# Substitutions in a minibinder against a YcaO domain-containing protein

The target was a YcaO domain-containing protein from Thermomonosporaceae.

Target sequence: MRHLDLLAVALKARGWRYVRLYGSGEFAVPVPLLWVYASGVTDDAGALVSVLATSGGAWGYHDARWGRYGFLAPCGDAKAAAERVDRFLKQRLFPGTW

Starting binder: MSLETIYELAKFVLRVVNEVLKAAESENAEKYLEDLRIYLGIAVNVLETAKSWYEDAIDSFKDKELIKEVEEKFKKAEKLAKKAKKKLN

Here is the predicted structure of the unmutated complex.
């Protein structure tokens, strides 16, 4: 959860919106998930990000839909991870604008 | 990812989609339209994630009754999410 909070702040600074599916909110689910999306985009639901252990025992941000195969960036540097997630999402949502 | 976790995600999706449909049929739906689209987006994304985890691990699951319940909830959630999407467009 701390790793997801740090990523959310860094992604908000890059202009993304988010919903936390963890904590005490009405959307809390049994697995901590962060939903990241762009306002005004109607044909893509954005991405769910999770934190999973990697093979080296460290933690990584993952595209939750791909589970252990969805590695995006290591935890520990949320600004660097946000850059990787930002690029990943922009390539999917707005191909050809990078 | 456990079958019980996937079942809980499917239940969450159904709860959210039903609340979105109820709100979309209310007198004040237009006032909350953007919020309802956001809630639907959450539910759809969680559903697709749960389905992906389910497909990855189905061969390891042994509780036949819970498998049946998960699959029924997936089908219902998909149907209701499509209905909600039409209502919010």
């Amino acid at each position: 959860m701390r790793h997801l909070d740090l990523l959310a702040v860094a992604l908000k600074a890059r202009g993304w919106r988010y919903v936390r599916l963890y904590g005490s909110g009405e959307f809390a689910v049994p697995v901590p998930l962060l939903w990241v999306y762009a306002s005004g985009v109607t044909d893509d639901a954005g991405a769910l990000v999770s934190v999973l252990a990697t093979s080296g025992g460290a933690w990584g941000y993952h595209d939750a839909r791909w589970g252990r195969y969805g590695f995006l960036a290591p935890c520990g540097d949320a600004k660097a991870a946000a850059e990787r997630v930002d690029r990943f999402l922009k390539q999917r949502l707005f191909p050809g604008t990078w | 990812m456990s079958l019980e976790t996937i079942y809980e995600l499917a239940k969450f999706v159904l709860r959210v989609v039903n609340e979105v449909l109820k709100a979309a049929e209310s007198e004040n739906a237009e006032k909350y339209l953007e919020d309802l689209r956001i809630y639907l987006g959450i539910a759809v994304n969680v559903l697709e994630t749960a389905k992906s985890w389910y497909e990855d691990a189905i061969d390891s699951f042994k509780d036949k009754e819970l498998i049946k319940e998960v699959e029924e909830k997936f089908k219902k959630a998909e149907k209701l999410a499509k209905k909600a999407k039409k209502k919010l467009n």

Every structure and outcome here was computed, and none was measured.

## Y39K/G41S

In the binder's second helix, Y39 rested on target F27, while G41 grazed target W35 and A45. With Y39K/G41S in place, the binder was predicted to grip far more tightly than the starting design, and this mutant became the current lead. K39 still lay against F27, S41 brushed target W35, D43 and D44, and binder L9 gained target V31. Serine may have steadied the helix better than flexible glycine, but the two substitutions could not be separated.

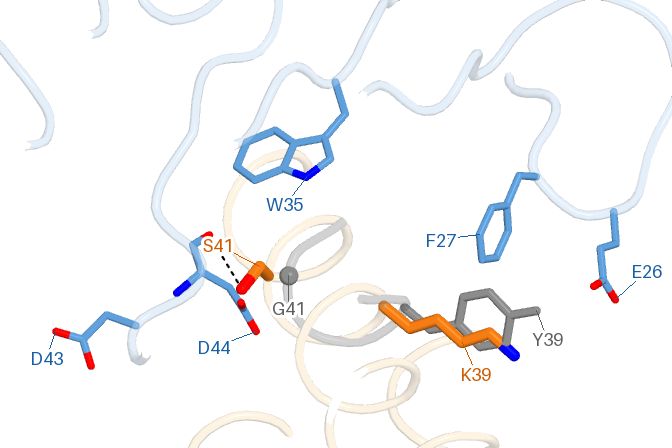
Y39K/G41S, with old side chains gray, new ones orange, and target E26, F27, W35, D43 and D44 blue. Each close-up shows one of several predicted models, with close polar atoms joined by dashes; the description keeps to bonds found in a majority of the models.

## K39L/I42V

Binder K39 touched target F27, and I42, a turn along, sat against target V19, L21 and W35. The mutant's modelled grip loosened greatly relative to the current lead. L39 made no stable contact, while V42 kept all three partners. Losing the F27 contact and filling a hydrophobic patch less fully could both have contributed.

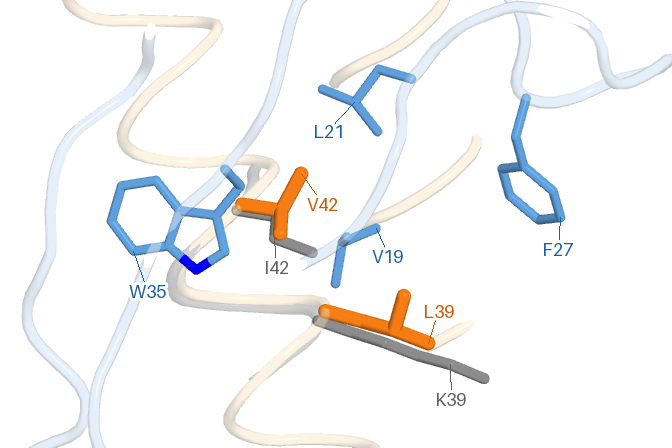
K39L/I42V beside target V19, L21, F27 and W35.

## K39W/V46K

This mutant changed two second-helix residues: K39, on target F27, and V46, on target L48. Predicted binding suffered badly, and no reliable binding arrangement emerged. Burying a charge against leucine was a plausible cause, though the bulky tryptophan may also have interfered.

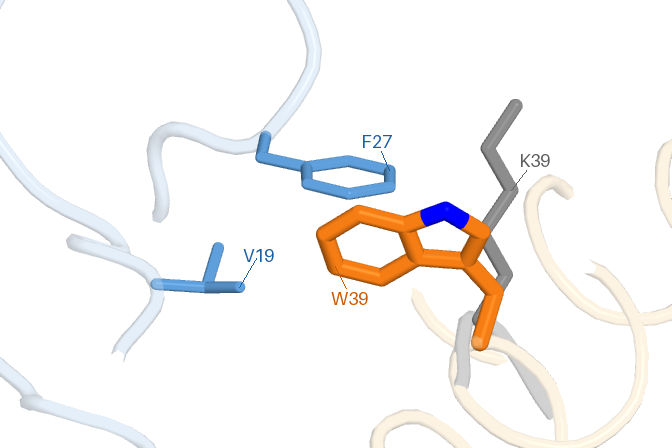
K39W laid onto the earlier design's pose, near target V19 and F27.

## T5Y/E48N

T5, in the binder's first helix, leaned on target V31, and E48, in the second, just reached target R65. The computed consequence was much weaker binding. Y5 covered target P30 and V31, but binder L9 lost V31, and N48 only skimmed R65. The ring may have displaced L9, while asparagine gave up a charge complementary to arginine.

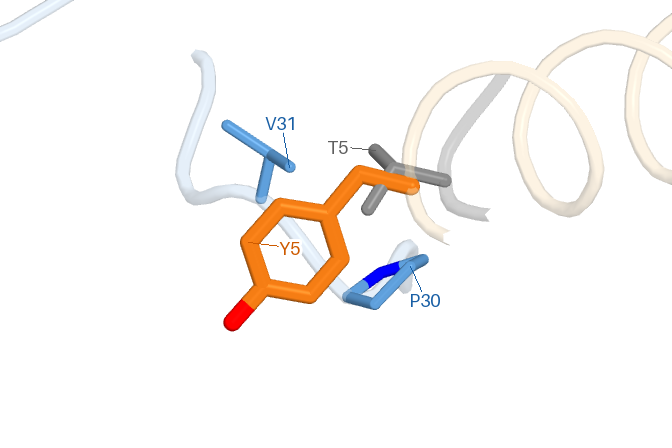
T5Y with target P30 and V31.

## S41Y/V46K

Binder S41 lightly touched target W35, D43 and D44, and binder V46 met target L48. Once both were replaced, the binder was expected to hold far more loosely than the current lead. It could not be placed with confidence. Both mutants carrying V46K behaved this way, suggesting that lysine suited this nonpolar spot poorly, although it was never tested alone.

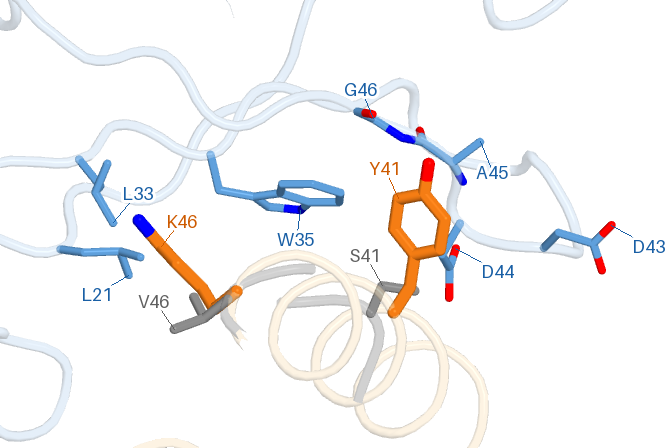
S41Y/V46K laid onto the earlier design's pose, with target L21, L33, W35 and D43 through G46.

## L9V/N45S

The binder's first-helix L9 lay on target V29 and V31, and its second-helix N45 on target W35 and L48. The predicted grip loosened. V9 touched target P30 instead, S45 kept both partners, and binder R15 lost its hydrogen bond to the backbone of target E26. The shorter side chains probably fitted less snugly.

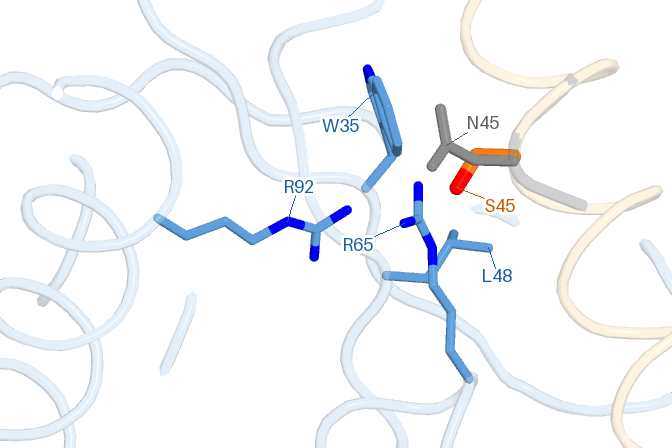
N45S among target W35, L48, R65 and R92.

## F12L/K39I

F12, in the binder's first helix, nestled against target F27 and V29, and binder K39 also touched F27. Modelled binding suffered heavily, leaving no trustworthy pose to inspect. Changing two neighbours of F27 at once, one of them aromatic, may have undone the niche around that ring.

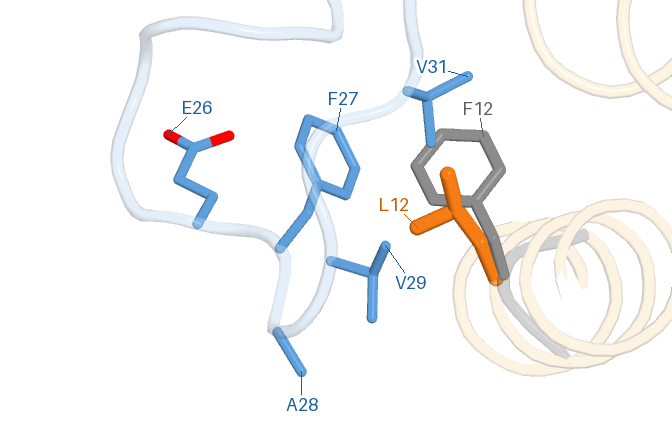
F12L near target E26, F27, A28, V29 and V31.

## E48D/W53K

Along the binder's second helix, E48 grazed target R65, while W53 rested on target V31 and hydrogen-bonded to the backbone of target A64. The result was sharply weakened predicted binding, with the binder's placement uncertain. Lysine lacks tryptophan's broad, flat surface, which was a likely cost, though the shorter acid at 48 may have added to it.

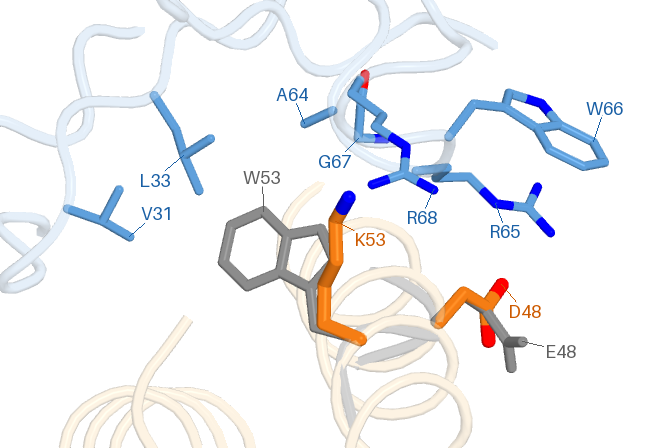
E48D/W53K laid onto the earlier design's pose, with target V31, L33 and A64 through R68.

## R37Y/N45L

Binder R37, in the second helix, had no regular partner, whereas N45 touched target W35 and L48. With these substitutions, the binder was predicted to grip far more loosely. Y37 stayed off the target, and L45 added target A45. Binder I38 moved from target Y37 to W35, and binder V16 lost target F27 as I42 gained it. This reshuffling did not clearly explain the drop.

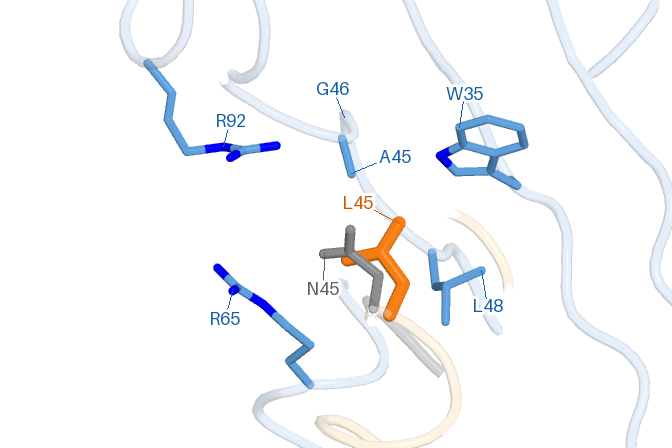
N45L with target W35, A45, G46, L48, R65 and R92.

## S41H/I42L

Binder S41 skirted target W35, D43 and D44, and its neighbour I42 engaged target V19, L21 and W35. The computed grip slackened greatly. H41 pressed against all three of serine's neighbours and hydrogen-bonded to the D43 backbone, but L42 kept only W35, and the binder shifted. The new bond apparently could not offset the disturbed hydrophobic fit.

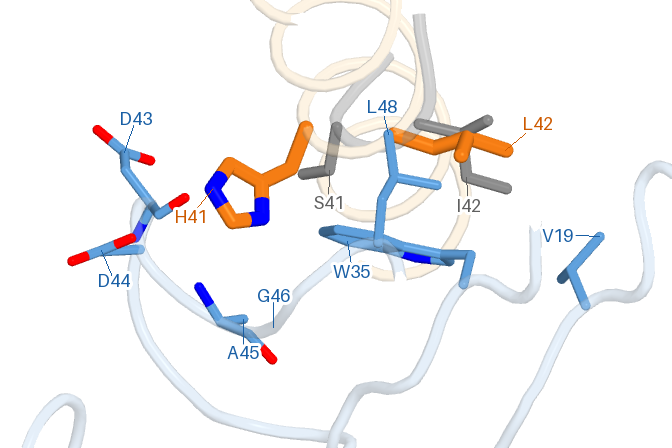
S41H/I42L beside target V19, W35, D43 through G46, and L48.

## F12R/E48R

Arginine replaced both binder F12, which lay on target F27 and V29, and binder E48, at the edge of target R65. Predicted binding was essentially unaffected, and the current lead stayed. R12 hydrogen-bonded to the backbone of target E26 and A28. R48 formed a salt bridge with target D44 but sat near the like-charged R65. The polar gains may have balanced that repulsion and the lost aromatic packing.

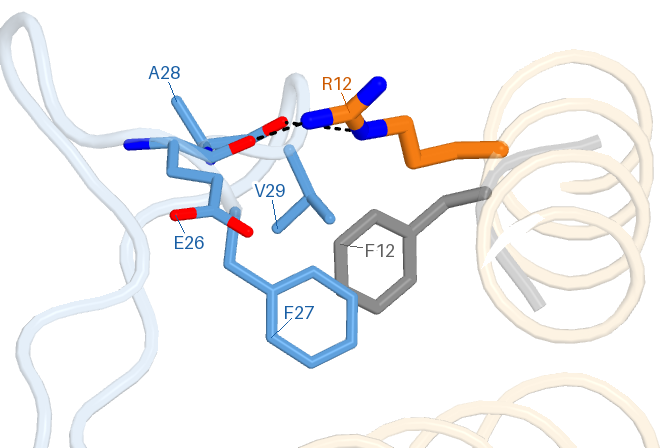
F12R along target E26, F27, A28 and V29.

## R15Y/S52W

Both binder residues made hydrogen bonds to the target's backbone, first-helix R15 at E26 and second-helix S52 at R65. The modelled consequence was weaker binding. Y15 lay across target F27, A28 and V29, and W52 met target W66, but both bonds were gone. Added ring contact seemed a poor exchange for them.

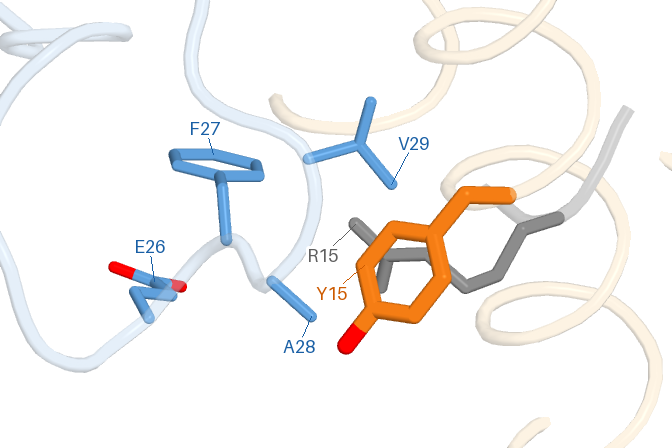
R15Y beside target E26, F27, A28 and V29.

## M1L/R37K

M1, at the binder's tip, scarcely reached target V31, and binder R37 had no lasting contact. After these conservative substitutions, the binder was expected to hold more loosely than the current lead. Neither new residue engaged the target, so the contacts offered little explanation.

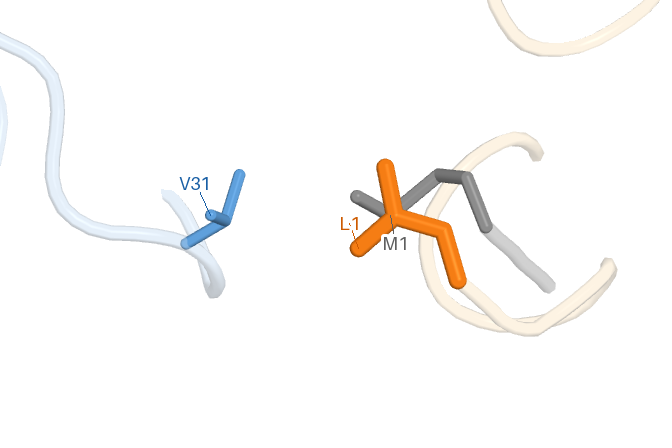
M1L with target V31.

## S41T/I42F

Binder S41 sat at the fringe of target W35, D43 and D44, and I42 covered target V19, L21 and W35. The mutant's predicted grip loosened a great deal. T41 drew closer to its neighbours and hydrogen-bonded to the D43 backbone, but F42 lost V19, and binder R15 lost its bond to target E26. Valine, leucine and phenylalanine had each appeared at 42 in much poorer mutants, suggesting that isoleucine's shape mattered, though each came with another substitution.

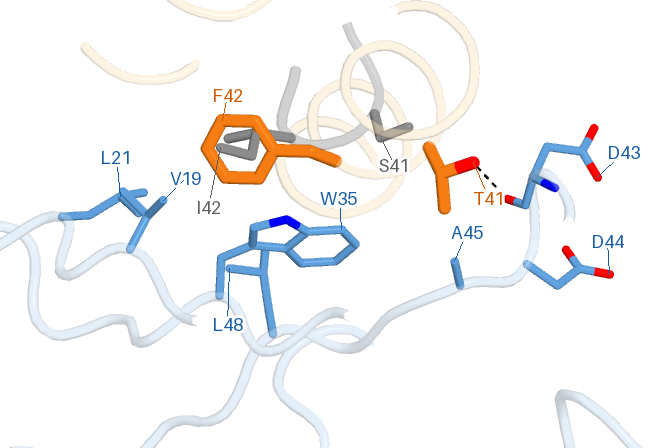
S41T/I42F among target V19, L21, W35, D43, D44, A45 and L48.

## S52N/I67M

Binder S52 hydrogen-bonded to the backbone of target R65, while I67, in the binder's third helix, had no steady partner on the target. Predicted binding improved, and this mutant became the current lead. N52 kept the bond, and M67 remained off the interface. Asparagine may have offered better bonding geometry, or methionine better internal packing; the contacts did not say which.

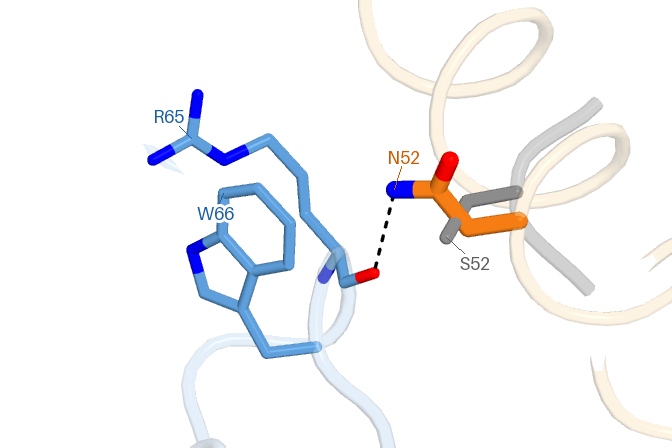
S52N next to target R65 and W66.

## V13A/A29K

Neither V13, in the binder's first helix, nor A29, in its second, consistently touched the target. The computed consequence was stronger binding, and both substitutions were carried forward. The new residues made no stable contact either, but binder F12 gained target A28 and binder I42 gained target F27, while binder K39 lost a salt bridge to target E26. A smaller residue at 13 may have let the helices settle around the target's loop.

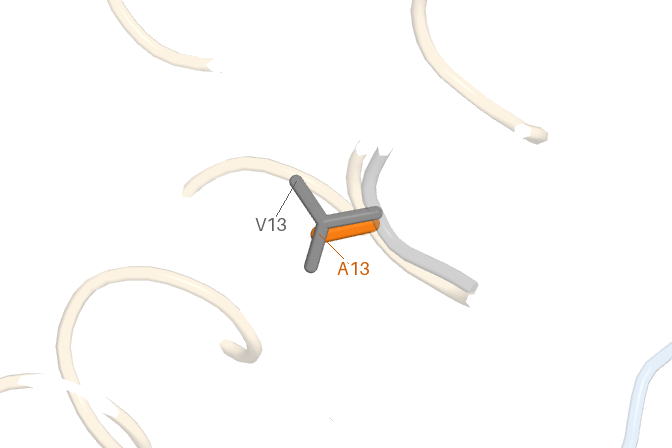
V13A, with no target residue close enough to be drawn.

## I38S/N45W

In the binder's second helix, I38 leaned on target Y37, and N45 on target W35 and L48. Once they were changed, the binder was predicted to grip far more loosely than the current lead. S38 lost its contact, while W45 spread over target W35, G46, L48, R65 and R92. The contacts just gained by binder F12 and I42 disappeared, so the large ring may have nudged the binder out of position.

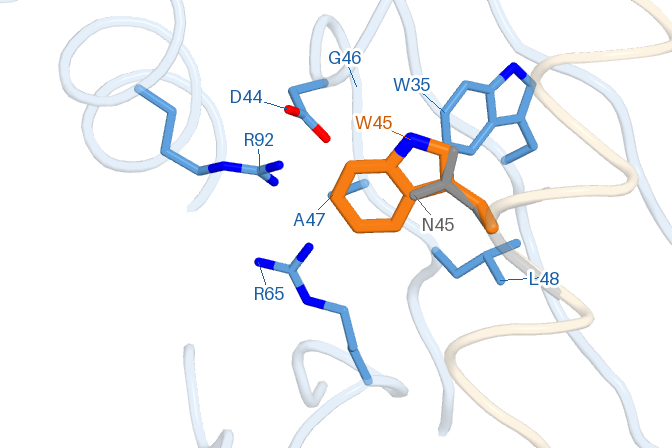
N45W with target W35, D44, G46, A47, L48, R65 and R92.

## K39E/E48K

This mutant reversed two binder charges: K39, against target F27, and E48, by now in a salt bridge with target R65. Its modelled grip loosened. E39 still touched F27, and K48 paired with target D44 but lay close to R65. Repulsion there, or between E39 and target E26, was a possible cause. A positive residue at 48 had been tolerated in F12R/E48R, however, so that charge alone could not be blamed.

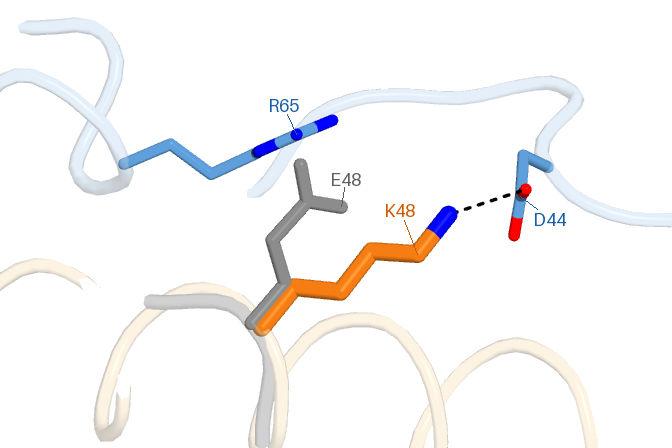
E48K with target D44 and R65.

## A13V/S41G

Two binder positions returned to their starting residues: A13, off the interface, and S41, now resting on target D44. Predicted binding suffered. G41 only brushed target W35 and D43, binder F12 lost target A28, and binder I42 lost target F27. Those last two contacts had arrived with V13A/A29K, which supported an indirect role for alanine, although losing serine may also have mattered.

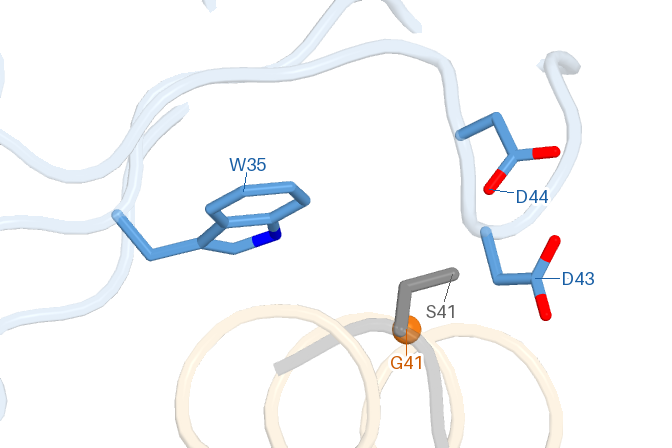
S41G near target W35, D43 and D44.

## The final design: V13A/A29K/Y39K/G41S/S52N/I67M

The best design combined Y39K/G41S, S52N/I67M and V13A/A29K. It was predicted to bind far better than the starting binder, with a confidently modelled interface.

Final sequence: MSLETIYELAKFALRVVNEVLKAAESENKEKYLEDLRIKLSIAVNVLETAKNWYEDAIDSFKDKELMKEVEEKFKKAEKLAKKAKKKLN

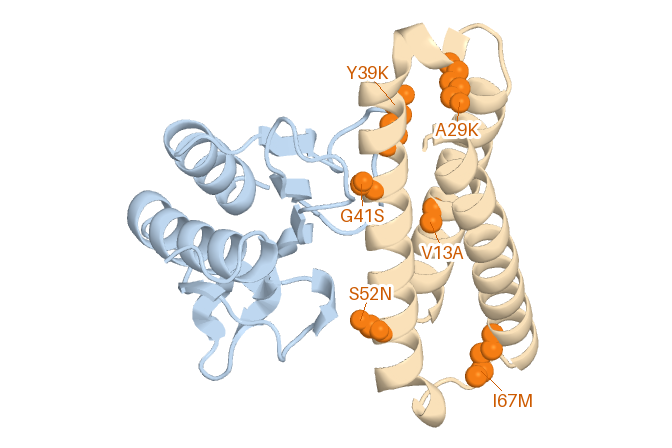
The final complex, with the target pale blue, the binder pale orange and side chains that differ from the start as orange spheres.

## What this target wants from a binder

The predictions favored two helices presenting a closely fitted, largely nonpolar face. On the first, binder T5, E8, L9, F12 and V16 lined the target loop from F27 to V31. On the second, isoleucine at 42 met target V19, L21, F27 and W35, isoleucine at 38 met target Y37, valine at 46 met target L48, and tryptophan at 53 bridged target V31 and A64.

Around that face, they favored polar binder residues: R15 and N52 for backbone hydrogen bonds, E48 opposite target R65, K39 alongside target F27, and modestly sized S41 and N45. Away from the interface, a small residue at binder position 13 appeared helpful.

Because substitutions came in pairs, these preferences remained inferences. The predictions argued against lysine at binder positions 46 or 53, reshaping I42, and bulkier side chains at 41 or 45, even when those added contacts.